User: The target is a Bet v I/Major latex protein domain-containing protein from Pteridaceae.

Target sequence: MTRPCLRCLLLQTKTNEYEGQFKCKVSARRLWRSIVQDAHHSLPNAVPKCIACVEYDGPPAQPGSLRILYYQRDYAIRISKENALDRLVLATKEKFLEVDHDSFRVKIEVVEGGYIGSMVKSYNYIIQFIEGDEPDTCTVHWKVEYKALSQKLKLKMAAMLEEVIPLSIKGIEAYLLSNNEYR

Starting minibinder: MRRRLSPRERRLARTLVDAVVEFLRRAGRYSDEELERAREIAEEFLRRYGPSAWADLYSSVVEALARGR

A model of the two together, with the target as the first chain:
Amino acid sequence: MTRPCLRCLLLQTKTNEYEGQFKCKVSARRLWRSIVQDAHHSLPNAVPKCIACVEYDGPPAQPGSLRILYYQRDYAIRISKENALDRLVLATKEKFLEVDHDSFRVKIEVVEGGYIGSMVKSYNYIIQFIEGDEPDTCTVHWKVEYKALSQKLKLKMAAMLEEVIPLSIKGIEAYLLSNNEYR
Amino acid sequence: MRRRLSPRERRLARTLVDAVVEFLRRAGRYSDEELERAREIAEEFLRRYGPSAWADLYSSVVEALARGR
């Protein structure tokens, strides 16, 4: 058997990454309180076309605890078809790996559902909210680490993340701007 | 038999069932009778195991439909 060349071997073992930064007209504390600490209320209201409800196994926003984001019907069907699956993905189960309430940084592993098994064999994301220079503003740092099941799926994942993550942040921002929750 | 589902669990179960049935309907390979049976199978599955068993719901329905053919 021919050994892969060093460059091909490095590509095969390298974790794929997405990284983005997004300015928001809401404070870092509001984003932390809403989508990290209180997702069971905030997410179904901020992205009602996507998230039907959120459940916890363990205390919210603590290392080792789980949260399950259940999709709305039409969203579950759409993301399953977009992945060309013969199966329906109904939810994403997430585990809090690292939570820093002082710096508003969270690291989360997707352990089941979502893109796991359909496009990637591993998917972790790290979000940090950094208070902006002006009142009631922040910068959102969002990093995703994943191991795609194939090179074709790596390209599909990269394109999808570039579209989905900014849209998700804009949706959450719009929700918070429309009310006074989590101030 | 599991205890009865809470009102919240029932609402979630309906969402999960509707998603399965609609996904099968859009696949275009199932009769109206099979779609009705799929709904019954999904409802019983969630009554027995609860919505927390969502990861196995779709495959269980498809397998049961296949056995009935």
């Amino acid at each position: 058997m021919t050994r892969p060349c060093l460059r091909c071997l490095l590509l095969q073992t390298k974790t794929n990454e997405y990284e983005g930064q997004f300015k928001c007209k809401v404070s870092a504390r509001r984003l932390w309180r809403s989508i990290v600490q209180d997702a069971h209320h905030s997410l179904p209201n901020a992205v009602p076309k996507c998230i039907a409800c959120v459940e916890y196994d363990g205390p919210p926003a603590q290392p080792g605890s789980l949260r399950i984001l259940y999709y709305q019907r039409d969203y579950a069907i759409r993301i399953s078809k977009e992945n060309a699956l013969d199966r329906l993905v109904l939810a994403t189960k997430e585990k809090f790996l690292e939570v820093d309430h002082d710096s508003f940084r969270v690291k989360i592993e997707v352990v089941e559902g979502g893109y796991i098994g359909s496009m990637v064999k591993s998917y972790n994301y790290i979000i940090q909210f950094i208070e902006g220079d002006e009142p009631d503003t922040c910068t959102v740092h969002w990093k995703v680490e994943y191991k795609a099941l194939s090179q074709k799926l790596k390209l599909k994942m990269a394109a999808m993340l570039e579209e989905v993550i900014p849209l998700s942040i804009k949706g959450i921002e719009a929700y918070l701007l429309s009310n006074n929750e989590y101030r | 038999m599991r205890r009865r589902l809470s009102p919240r669990e029932r609402r979630l179960a309906r969402t999960l069932v509707d998603a399965v049935v609609e996904f099968l309907r859009r696949a275009g390979r199932y009769s109206d009778e099979e779609l009705e049976r799929a709904r019954e199978i999904a409802e019983e599955f969630l009554r027995r195991y609860g919505p927390s068993a969502w990861a196995d719901l779709y495959s269980s329905v498809v397998e049961a439909l296949a056995r009935g053919r």

None of these binders has been made or tested, so all structures and outcomes are predictions.

Does the A27K mutant outperform the starting design at binding?

Advisor: Yes, it is predicted to outperform it. Ala27, in the binder's first helix, has no steady contact with the target. The longer, positively charged lysine reaches target Asp86 and forms a salt bridge, which probably explains the gain. This mutant becomes the baseline.

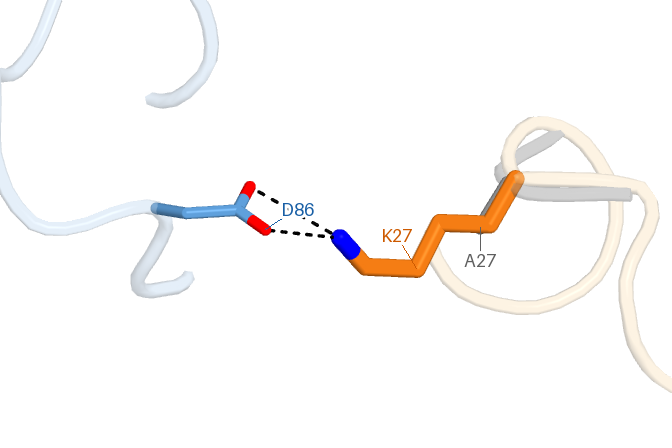
A27K beside target Asp86, with the old side chain gray, the new one orange and the target blue. In every panel, a dashed line is a polar contact in that particular model; the text goes by what most predictions agree on, which may be fewer bonds.

User: After R29L, does the binder attach better than before?

Advisor: No, it is expected to attach about as before. Neither arginine nor leucine at this loop position makes steady contact with the target. The baseline keeps Arg29.

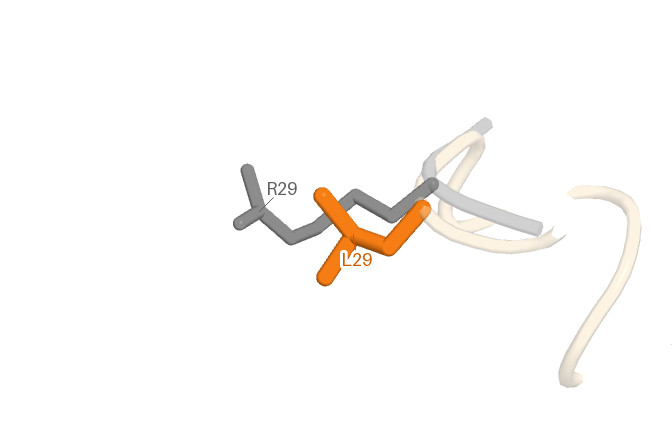
R29L, with no target residue close enough to draw.

User: If the baseline acquires E36R, which way does binding move?

Advisor: Probably nowhere; predicted binding stays flat. The mutation reverses a charge in the binder's second helix, but neither side chain engages the target, and Glu36 stays.

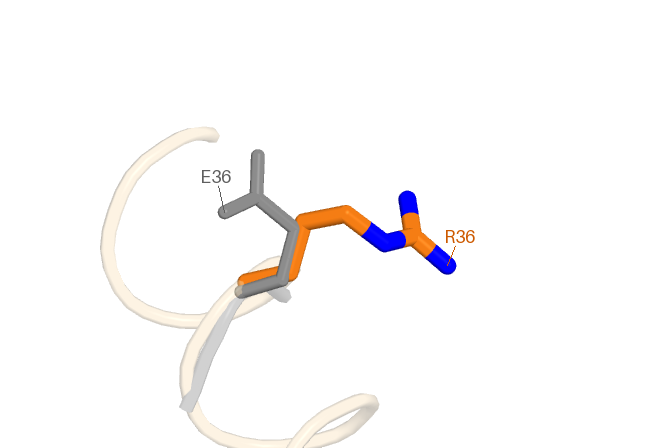
E36R, with no target residue near enough to show.

User: Would you expect L16I/W54F/L57H to loosen the binder's hold?

Advisor: Yes, the predicted hold loosens greatly. In the baseline, binder Leu16 and Leu57 rest against target Leu90, while binder Trp54 spreads over target Tyr70, Ala91, Glu112 and Gly113. The mutant cannot be placed reliably, so its contacts are unknown. A smaller ring, a differently branched chain and a polar histidine may together spoil this largely hydrophobic fit.

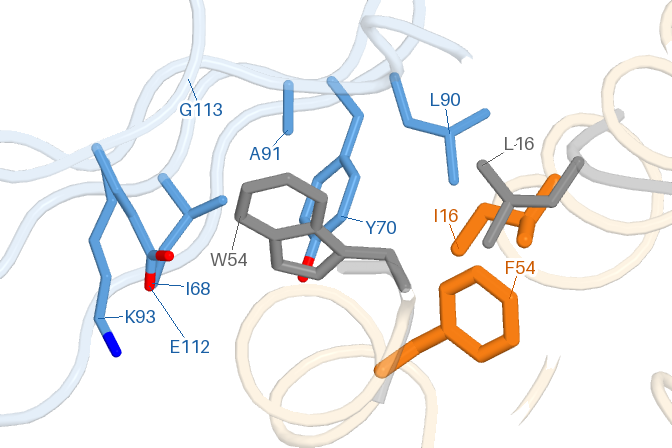
W54F and L16I, with target residues including Tyr70, Leu90, Ala91 and Glu112.

User: Does L16F/V20M/A55N outperform the baseline?

Advisor: No, it is predicted to underperform by a wide margin. Binder Phe16 keeps target Leu90 and adds Tyr70, Met20 meets target Leu88 as valine does, and Asn55 hydrogen-bonds to target Glu112, which alanine only grazes. However, binder Arg26 loses its salt bridge to target Asp74. The larger side chains may shift how the helices sit, though the contacts do not clearly explain so large a drop.

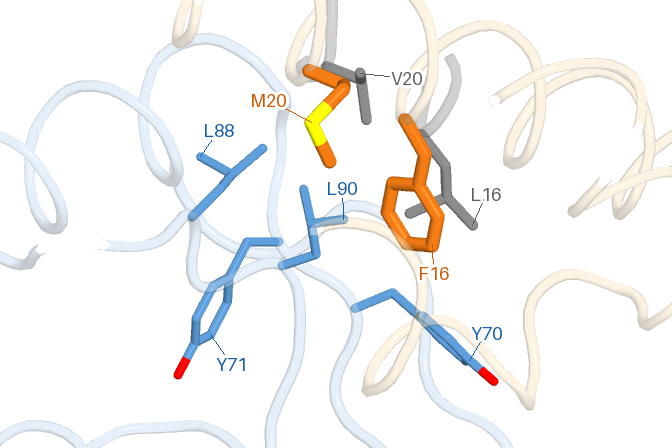
L16F and V20M, with target Tyr70, Tyr71, Leu88 and Leu90.

User: Does the binder attach better after Y58D?

Advisor: No, it is predicted to attach far less well. Tyr58, in the binder's third helix, lies against target Arg87 and Leu88. Aspartate still touches both, even adding a salt bridge to the first and a hydrogen bond to the backbone of the second. Yet binder Phe23 leaves target Ile77 and Ser80, and binder Arg26 loses target Asp74. The new polar bonds seem a poor exchange for the ring's broad surface and those first-helix contacts.

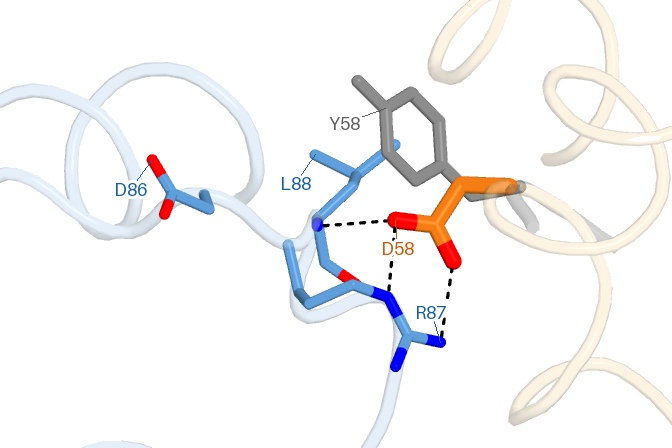
Y58D, with target Asp86, Arg87 and Leu88.

User: Suppose the baseline takes on E22Q/F23L/A55L. Where does binding go?

Advisor: Steeply downward, the prediction says. Beforehand, binder Glu22 touches target Arg73 and Ile77, Phe23 nestles among target Ile77, Ser80, Arg87 and Leu88, and Ala55 skims target Glu112. No trustworthy arrangement emerges for the mutant complex. Losing the well-surrounded ring is a plausible cause, but the three effects cannot be separated.

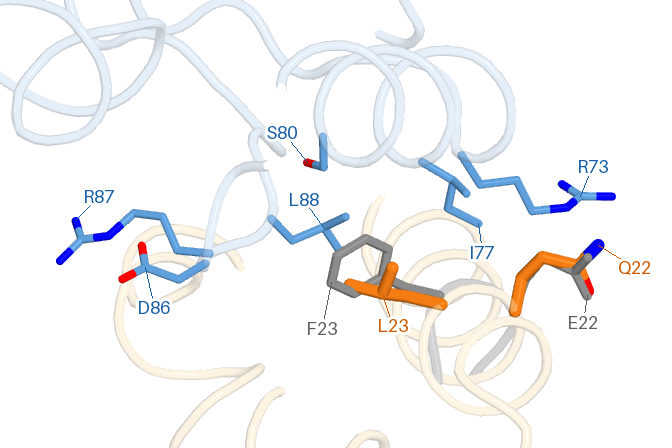
F23L and E22Q, with target residues including Arg73, Ile77, Ser80 and Leu88.

User: Is R8V/F23H/Y58W likely to loosen the hold?

Advisor: Yes, the modelled hold is much looser. Val8 lacks the hydrogen bond from binder Arg8 to the backbone of target Val54. His23 keeps target Ile77 and Leu88 but gives up Ser80 and Arg87, while Trp58 retains the tyrosine's partners. Binder Val20 also parts from target Leu88. Poorer packing around this patch may contribute, though no single mutation can be blamed.

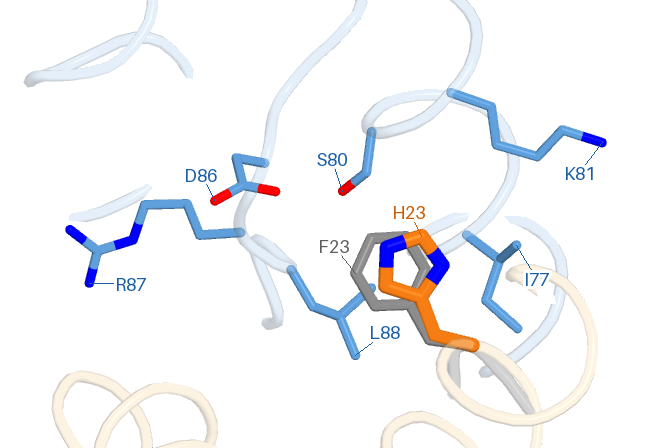
F23H, with target residues including Ile77, Ser80, Arg87 and Leu88.

User: Does the T15S mutant bind better than the baseline?

Advisor: No, its computed binding is weaker. Thr15, in the binder's first helix, leans on target Gln72, whereas serine has no steady partner. Both carry a hydroxyl, so threonine's extra methyl group probably supplies useful packing. The baseline still carries only A27K.

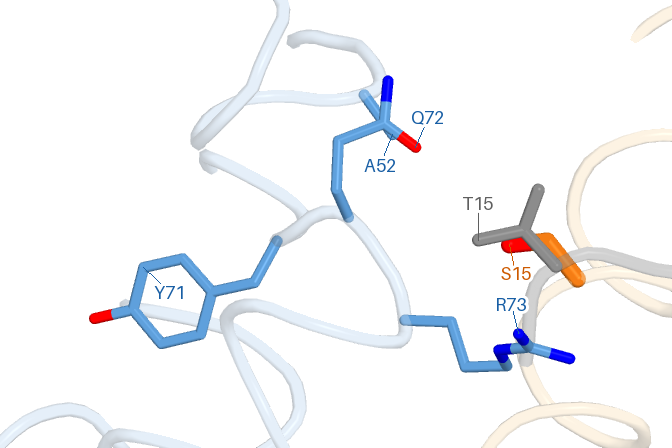
T15S, with target Ala52, Tyr71, Gln72 and Arg73.

User: With F23Y/P51I/S52R, does the binder attach better than before?

Advisor: Yes, it is predicted to attach better. Tyr23 preserves the phenylalanine's packing and adds a hydrogen bond to the backbone of target Arg87. In the binder's loop, Pro51 and Ser52 only brush target Tyr70. Ile51 now sits against that ring, while Arg52 lies along target Ile68 and forms salt bridges with target Glu55 and Asp57. Each suits its surroundings, so any of them may contribute. All three join A27K in the baseline.

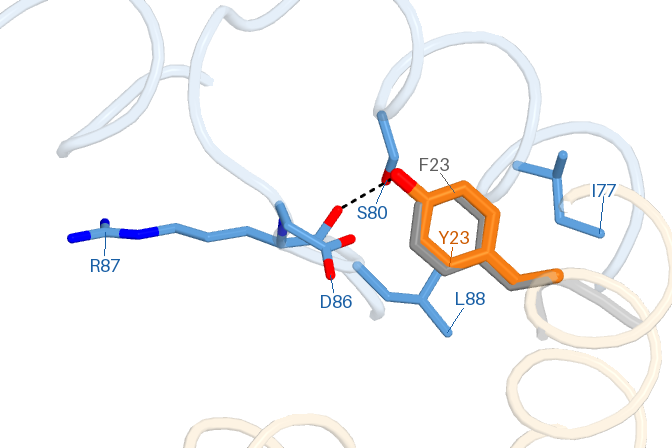
F23Y, with target Ile77, Ser80, Asp86, Arg87 and Leu88.

User: If this baseline acquires T15S/W54I/S59D, which way does binding move?

Advisor: Far downward, according to the prediction. Binder Trp54 covers target Ile68, Tyr70, Ala91, Glu112 and Gly113, but isoleucine reaches only Tyr70 and Leu90. Ser15 loses target Gln72. Asp59 forms a salt bridge to target Arg87 where serine has no steady contact, while binder Tyr23 loses its contacts with that arginine. T15S is already unfavorable alone, and removing the broad tryptophan ring probably adds to the cost.

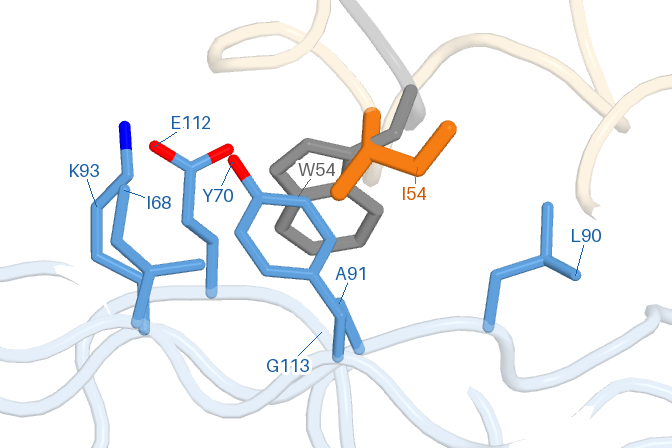
W54I, with target residues including Ile68, Tyr70, Leu90 and Glu112.

User: Would you expect L12K to loosen the binder's grip?

Advisor: Yes, the predicted grip loosens. Leu12, in the binder's first helix, touches target Cys53 and Tyr70. Lysine keeps Cys53 and gains a salt bridge to target Glu55, but loses Tyr70. Binder Ile51 also slips off that ring, and binder Thr15 off target Gln72. Hydrophobic packing appears to be worth more here than another charge pair.

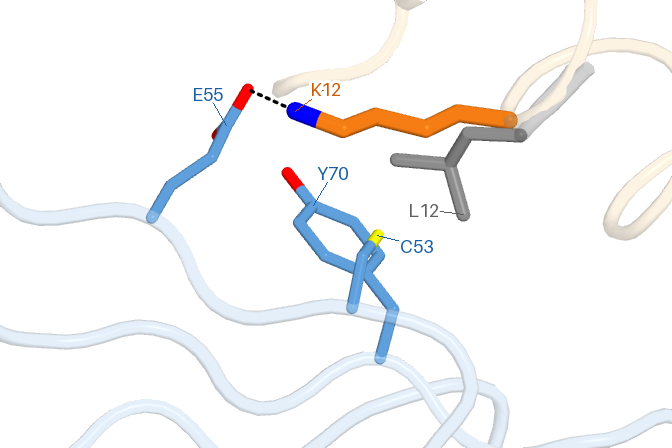
L12K, with target Cys53, Glu55 and Tyr70.

User: Does L16A/W54I/S60A outperform the baseline?

Advisor: No, it is predicted to fall far short. Ala16 scarcely reaches target Leu90, the leucine's partner, and Ile54 again trades the tryptophan's wide coverage for target Tyr70 and Leu90. Position 60 has no steady contact either way. Binder Arg26 and Lys27 lose their salt bridges, and Tyr23 its hydrogen bond. Shrinking two hydrophobic side chains probably unsettles the wider interface.

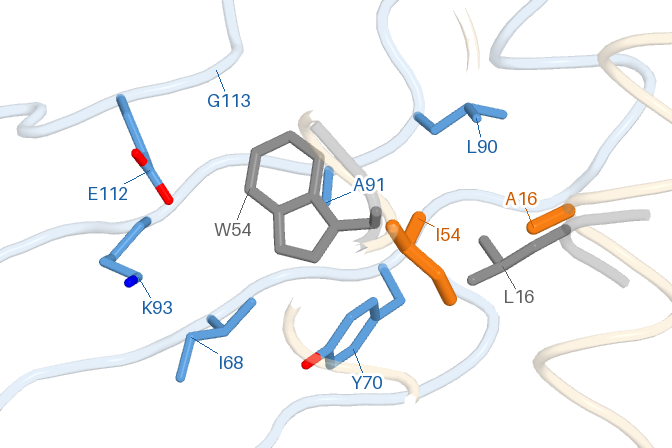
W54I and L16A, with target residues including Ile68, Tyr70, Leu90 and Ala91.

User: After R3V/T15S/S59D, does the binder attach better?

Advisor: No, it is expected to attach less well. Binder position 3 has no steady contact as arginine or valine. Ser15 again loses target Gln72, and Asp59 pairs with target Arg87 while binder Tyr23 moves its hydrogen bond to the backbone of target Leu85. T15S could account for the decline. The drop is milder than with T15S/W54I/S59D, which points to W54I as the added burden there.

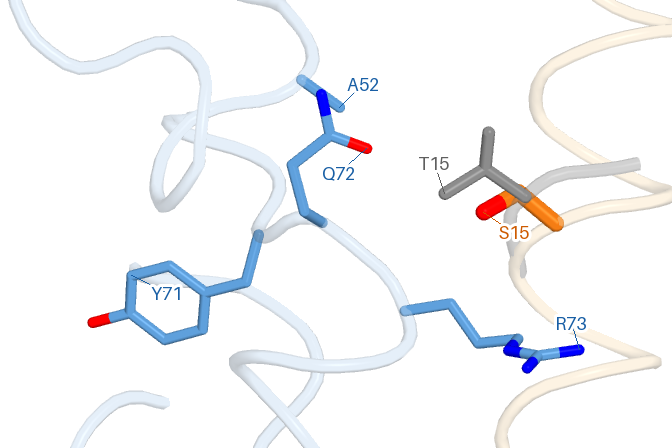
T15S, shown with target Ala52, Tyr71, Gln72 and Arg73.

User: Where does binding go if the baseline takes on Y23F/R26W/Y58R?

Advisor: Sharply downward, as modelled. Phe23 keeps the ring contacts but loses the hydrogen bond to target Arg87. Trp26 touches target Lys81, giving up the arginine's salt bridge to target Asp74 and its contact with Ile77. Arg58 only grazes target Asp86, Arg87 and Leu88, whereas tyrosine lies against all three and hydrogen-bonds to Asp86. Each mutation removes something, so the cost may be shared.

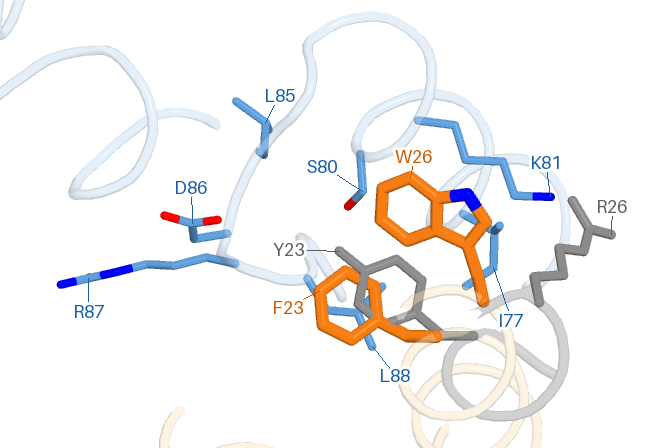
Y23F and R26W, with target residues including Ile77, Ser80, Lys81 and Arg87.

User: Which design is best overall, and what does this target want from a binder?

Advisor: The best predicted binder carries F23Y/A27K/P51I/S52R, and its interface is modelled with confidence.

Final sequence: MRRRLSPRERRLARTLVDAVVEYLRRKGRYSDEELERAREIAEEFLRRYGIRAWADLYSSVVEALARGR

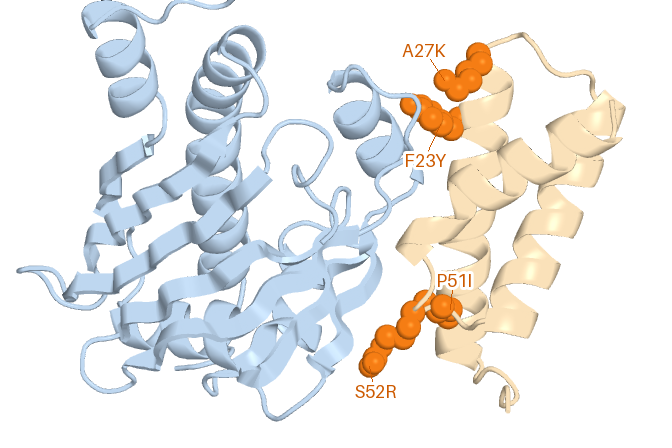
The final complex, with the target pale blue, the binder pale orange and the side chains changed by F23Y/A27K/P51I/S52R as orange spheres.

The predictions favor a hydrophobic center built from the binder's first and third helices and a loop. Binder Leu12 and Ile51 cover target Tyr70, Leu16 and Leu57 meet target Leu90, and Val20 meets target Leu88. They also favor three aromatic binder residues: Trp54 across the patch around target Tyr70 and Glu112, and Tyr23 and Tyr58 against target Arg87 and Leu88. At the edges, they prefer binder Thr15 beside target Gln72, and positive side chains facing the target's acids: Arg26 to Asp74, Lys27 to Asp86, and Arg52 to Glu55 and Asp57. Single mutations support the choices at binder positions 12, 15, 27 and 58; the rest are inferred from contacts and combined mutations.

The predictions argue against shrinking the aromatic rings, trimming Thr15, or resizing several central side chains at once, and show no benefit from the mutations at positions 29 and 36, which lack steady target contacts. Above all, they discourage trading packing for charge: a new salt bridge appears to help where it adds to the existing fit, as at position 27, but not where it replaces a well-packed leucine or tyrosine, as at positions 12 and 58.